# Fitting a Minibinder to a Tetratricopeptide Repeat Protein

A helical surface that mixes greasy and polar side chains poses a chemical problem: a partner must cover the hydrocarbon without stranding polar groups away from water. The target here, a tetratricopeptide repeat protein from Pseudofrankia, presented such a surface to a 65-residue binder with two helices.

Target sequence, possibly a single domain: EARPDTFLPTLATSLNNMSLQMGRVGRRKNALAASEQAVSIQRRLAEGRPDTFLPDLAMSLNNMSVQLGGLNRWEDSLVASEEAVGVYRRLTEVQPAIFLRDLAKSLNNMSTILVKLGRDDNAKIIREELIEIEETD

Starting binder: MDDELLRIILRVADSTFDAAEDIADNGGSSSDDDDDDDDDDDNLYLYVKEAREAYHLLKEYLESQ

Structures and outcomes were computed rather than measured, with each edit's effect inferred from the predicted interface. Every trial altered the working design, the best binder up to that point.

## Sites along both helices

The first trial put leucine in place of Asp2, a loop residue whose backbone hydrogen-bonded to the target's Arg44, and glutamate in place of Leu5, which had no stable contact. The predicted binding outlook was neutral. Glu5 formed a salt bridge with Arg44, but binder positions 2 and 6 lost hold of it, so one attachment apparently replaced others.

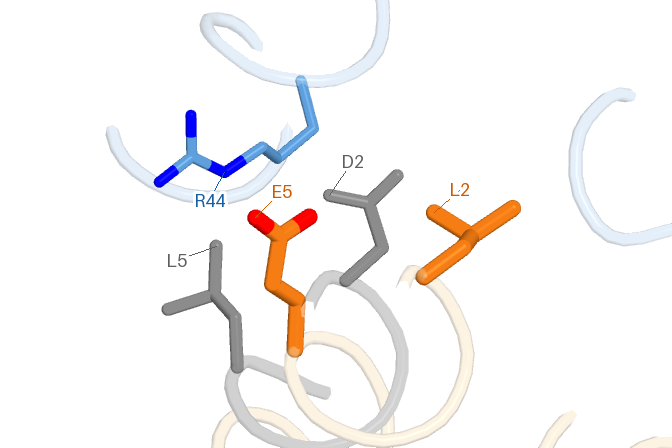
Leucine in place of Asp2 and glutamate in place of Leu5 near the target's Arg44, with old side chains gray, new ones orange and target residues blue. These views use one predicted model apiece and draw its polar contacts as dashes; the discussion ignores those that don't recur across predictions.

Next came serine in place of Ala13, a first-helix residue that grazed the target's Gln37. It made no appreciable difference to predicted binding. Serine reached no further, and its hydroxyl seemingly found no partner.

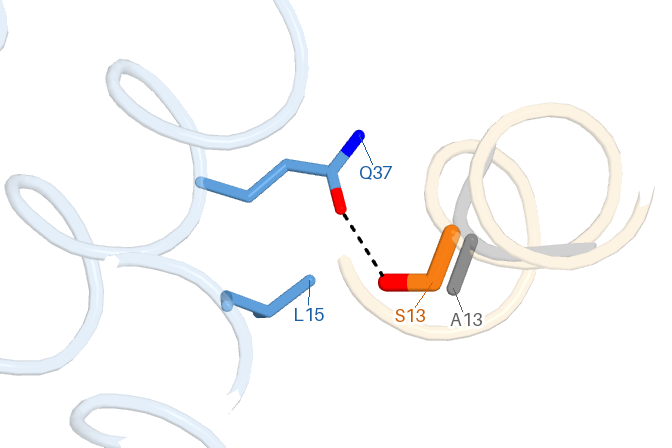
Serine in place of Ala13, with the target's Leu15 and Gln37.

The third trial combined glutamate in place of Leu6, which lay against the target's Leu8 and Arg44, with phenylalanine in place of Ala20, which met its Met22. The variant was modelled as a compromised binder. No reliable pose emerged; either the charge at a greasy contact or the ring in an alanine-sized space could have been responsible.

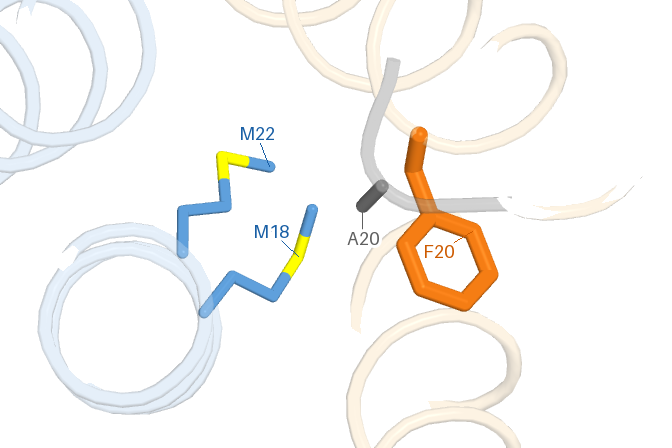
Phenylalanine in place of Ala20, with the target's Met18 and Met22.

On the second helix, lysine was tried in place of Ala54, which rested on the target's Thr10 and Leu11. Predicted affinity seemed to stay where it was. Lysine kept both neighbours and reached the target's Phe7, but the binder's Tyr61 lost that ring, perhaps cancelling any gain. The working design remained the starting sequence.

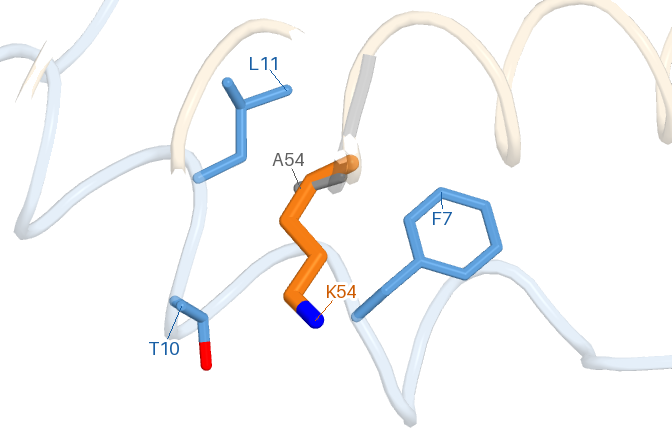
Lysine in place of Ala54, with the target's Phe7, Thr10 and Leu11.

## The middle of the interface

Threonine in place of Val12 was paired with leucine in place of Thr16. Val12 had leaned on the target's Gln37, while Thr16 hydrogen-bonded to it and touched the target's Ala34. The computed outlook was positive, and both edits were kept. Thr12 took over the hydrogen bond as Leu16 covered the target's Ala33 and Ala34. Small alanines plausibly left room for a larger hydrophobic partner, though neither edit was tested alone.

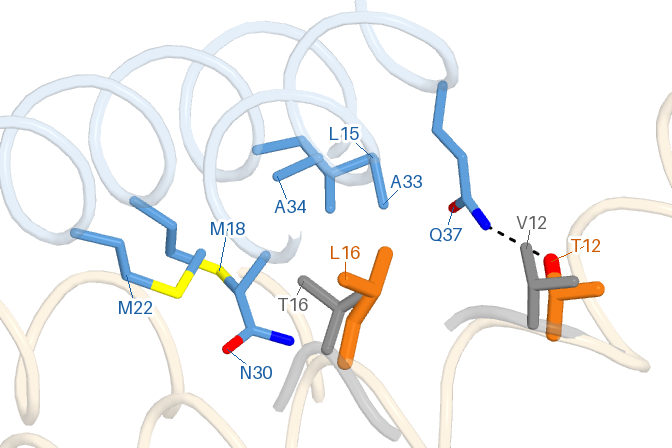
Leucine in place of Thr16 and threonine in place of Val12, with the target's Ala33, Ala34 and Gln37.

The following trial put glycine in place of that Leu16 and valine in place of Leu58, which adjoined the target's Phe7. This hurt predicted binding severely, and the pair was discarded. The binder had no dependable pose. Glycine would both uncover the alanine patch and loosen the helix, although valine, itself a modest helix former, may have contributed.

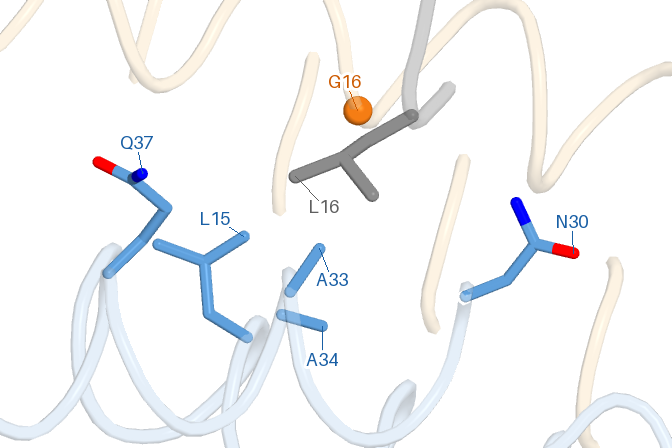
Glycine in place of Leu16, with the target's Asn30, Ala33 and Ala34.

Tyrosine was then tried in place of Ala51, a second-helix residue just brushing the target's Leu11, Ser14 and Met18. The variant behaved as a poorer binder in the prediction. The ring pressed against the target's Leu11, Leu15 and Met18, but the binder's Phe17 and Leu44 lost Met18, suggesting that its bulk displaced useful packing.

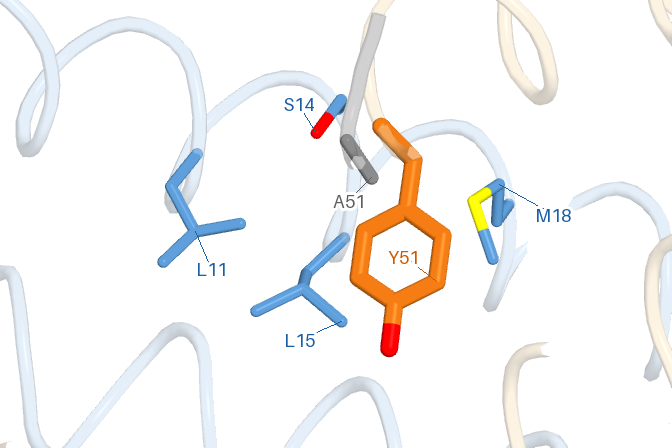
Tyrosine in place of Ala51, with the target's Leu11, Ser14, Leu15 and Met18.

Valine in place of Ala13 revisited the slight contact with the target's Gln37. It appeared to leave predicted affinity higher, and joined the working design. Valine nestled against the target's Leu15 and Gln37, probably filling a space that neither alanine nor serine could. The gain came even though the binder's Thr12 exchanged its hydrogen bond for simple packing.

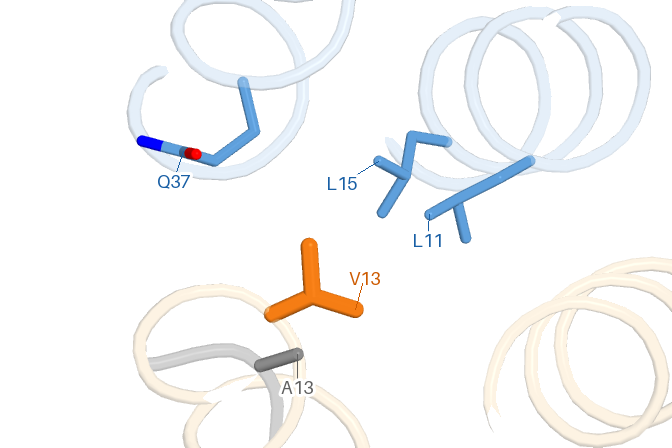
Valine in place of Ala13, with the target's Leu11, Leu15 and Gln37.

## The second helix and its surroundings

Glutamine went in place of Leu57, which lay on the target's Phe7. The predicted outlook was favorable, and the edit was carried forward. Glutamine still touched the ring, and the binder's Asn43 picked up the target's Gln21. An amide may have suited a partly exposed position, but the contacts did not clearly explain the gain.

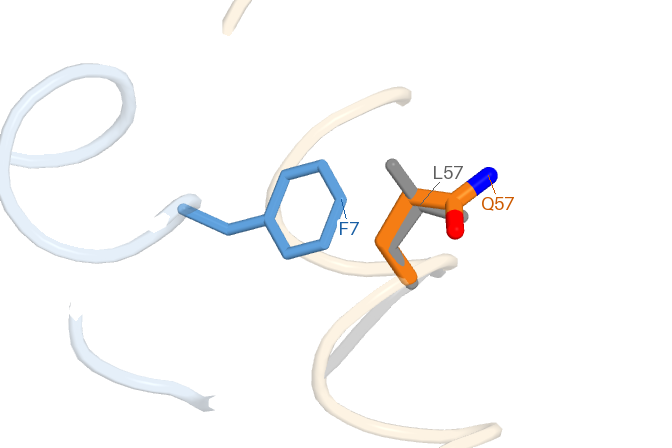
Glutamine in place of Leu57, with the target's Phe7.

The next trial combined leucine in place of Val48, which sat against the target's Met18, with serine in place of Ala51, lightly touching its Leu11, Ser14 and Met18. Modelled binding suffered greatly, and neither edit was retained. Ser51 hydrogen-bonded to the target's Ser14, but the binder's Glu50 lost its own bond there, Leu48 scarcely reached Met18, and Leu44 lost the target's Gln21 and Met22. Together the edits seemed to unseat this stretch of helix.

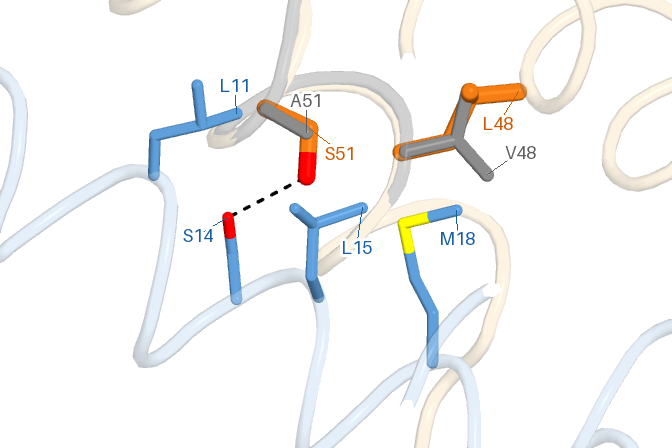
Serine in place of Ala51 and leucine in place of Val48, with the target's Ser14 and Met18.

Glutamate in place of Asn26, a first-helix residue that skimmed the target's Arg27, accompanied alanine in place of Leu58, then touching its Pro4, Phe7 and Leu8. The variant was predicted to be an improved binder and became the working design. Glu26 formed a salt bridge with Arg27, while Ala58 kept only Phe7. Charge pairing was a plausible cause, though unproven. Tolerance of so small a residue at 58 also pointed toward Gly16 as the earlier problem.

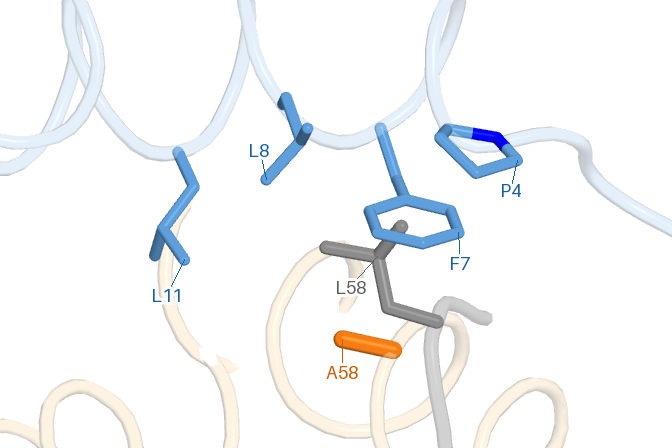
Alanine in place of Leu58, with the target's Pro4, Phe7 and Leu8.

## The first helix, the loop and neighbouring sites

Phenylalanine was tried in place of Leu5, which now rested on the target's Arg44. Expected affinity stayed about level. The ring added the target's Ile41 while the binder's Met1 lost it, an apparently even trade.

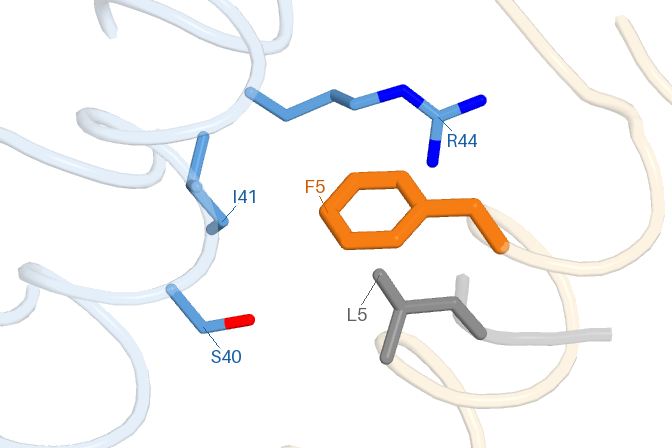
Phenylalanine in place of Leu5, with the target's Ile41 and Arg44.

Alanine in place of Asp40, a loop residue by now without a lasting contact, was paired with phenylalanine in place of Tyr47, which lay across the target's Asn17 and Gln21. The computed outlook was neutral. Ala40 grazed Gln21, and Phe47 kept both contacts and added the target's Met18, suggesting that the hydroxyl was dispensable.

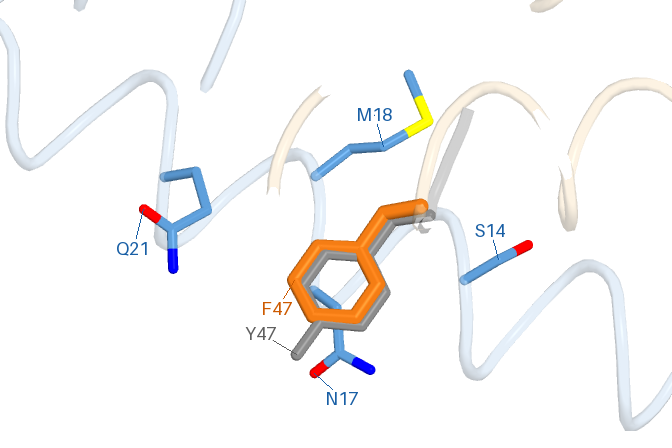
Phenylalanine in place of Tyr47, with the target's Asn17, Met18 and Gln21.

Another trial put isoleucine in place of Leu10, marginally touching the target's Leu11, and leucine in place of Ala20, now just reaching its Met18 and Met22. The pair was predicted to damage binding badly. Ile10 remained marginal; Leu20 met both methionines, but the binder's Ile23 lost Met22. Crowding at position 20 would fit the phenylalanine result too, although both trials carried a second edit.

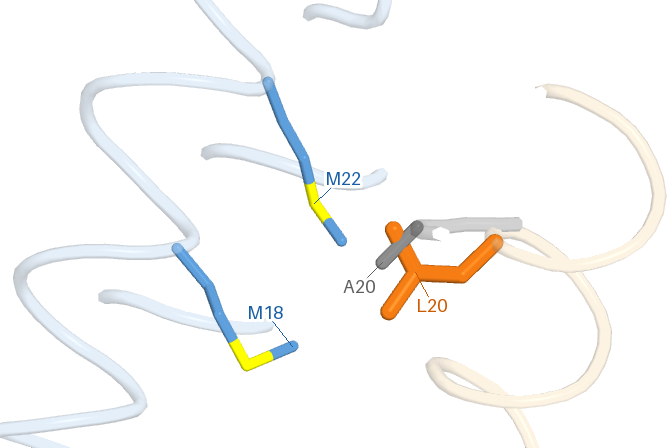
Leucine in place of Ala20, with the target's Met18 and Met22.

Alanine in place of Gly28 altered a loop position with no persistent target contact. The modelled variant was equivalent to the working design. Alanine likewise found no partner, presumably leaving little to change.

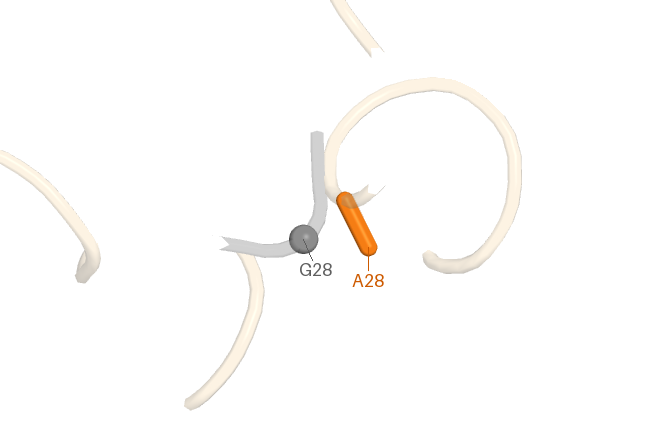
Alanine in place of Gly28, with no target residue close enough to draw.

Phenylalanine was then put in place of both Leu5, beside the target's Arg44, and Tyr47, over its Asn17 and Gln21. Predicted affinity seemed unmoved. Phe5 again took the target's Ile41 from the binder's Met1, and Phe47 kept tyrosine's partners, so the rings evidently offered nothing extra together.

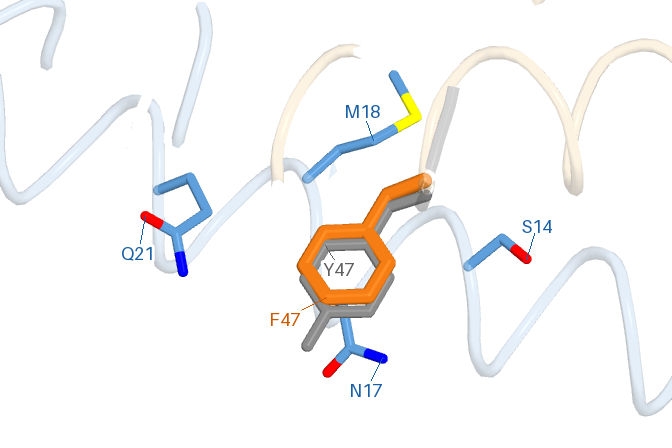
Phenylalanine in place of Tyr47, with the target's Asn17 and Gln21.

Serine was tried in place of Thr12, which leaned on the target's Gln37. The binding forecast was neutral. Serine preserved the contact, implying that threonine's methyl group contributed little.

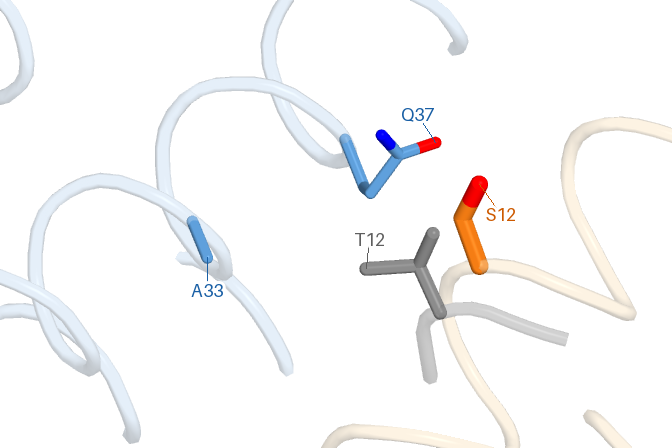
Serine in place of Thr12, with the target's Ala33 and Gln37.

Glutamine in place of Glu50 removed a second-helix charge only loosely touching the target's Thr10 and Ser14. It hardly changed computed binding. Glutamine sat just as loosely, so the charge probably mattered little there.

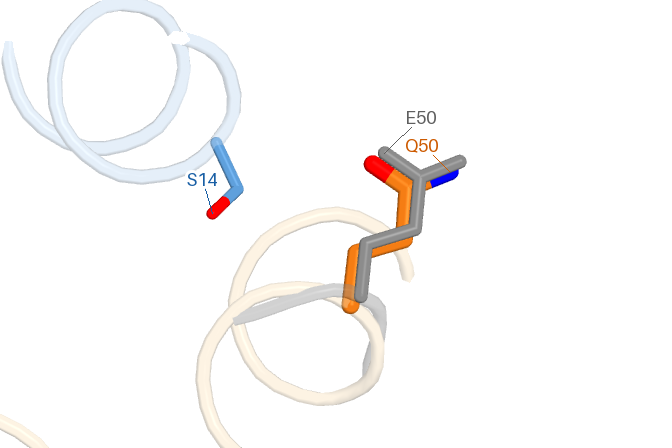
Glutamine in place of Glu50, with the target's Ser14.

Alanine in place of Asp40, which lacked a stable partner, was also tested alone. The variant was predicted to match the working design. Alanine only brushed the target's Gln21, consistent with a loop position contributing little.

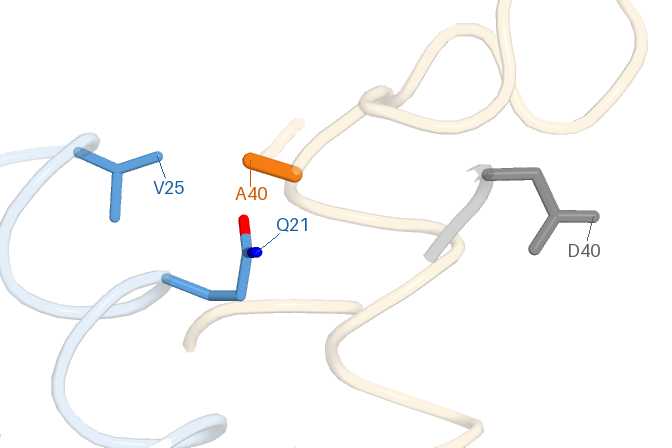
Alanine in place of Asp40, with the old binder overlaid on the new pose near the target's Gln21 and Val25.

## What the target asks of a binder

The best design overall carried Thr12, Val13, Leu16, Glu26, Gln57 and Ala58. It had a confidently modelled interface and was predicted to bind far better than the starting sequence.

Final binder: MDDELLRIILRTVDSLFDAAEDIADEGGSSSDDDDDDDDDDDNLYLYVKEAREAYHQAKEYLESQ

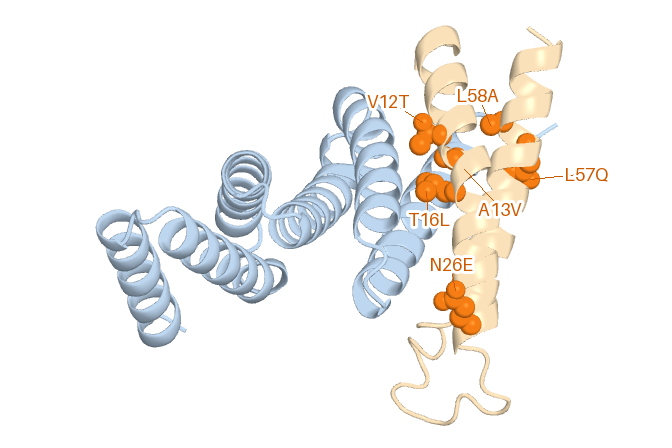
The final complex, with the target pale blue, the binder pale orange and side chains that differ from the start as orange spheres.

On the first helix, the predictions favored valine at 13 against the target's Leu15 and Gln37, leucine at 16 over its Ala33 and Ala34, and threonine or serine at 12. Glutamate at 26 complemented the target's Arg27. Of these, only valine's benefit was isolated. The binder's Leu6, Ile9 and Ile23 supplied further hydrophobic contact.

On the second helix, the favored arrangement kept Leu44 and Val48 against the target's Met18, an aromatic ring at 47, and Gln57, Ala58 and Tyr61 around the target's Phe7. Binder positions 5, 28, 40, 50 and 54 tolerated the changes tried.

The predictions argued against tyrosine at 51 and, less certainly because the edits came in pairs, against bulk at 20, glycine at 16, glutamate at 6, and leucine at 48 together with serine at 51. They favored filling small gaps with modest side chains while leaving neighbouring contacts in place.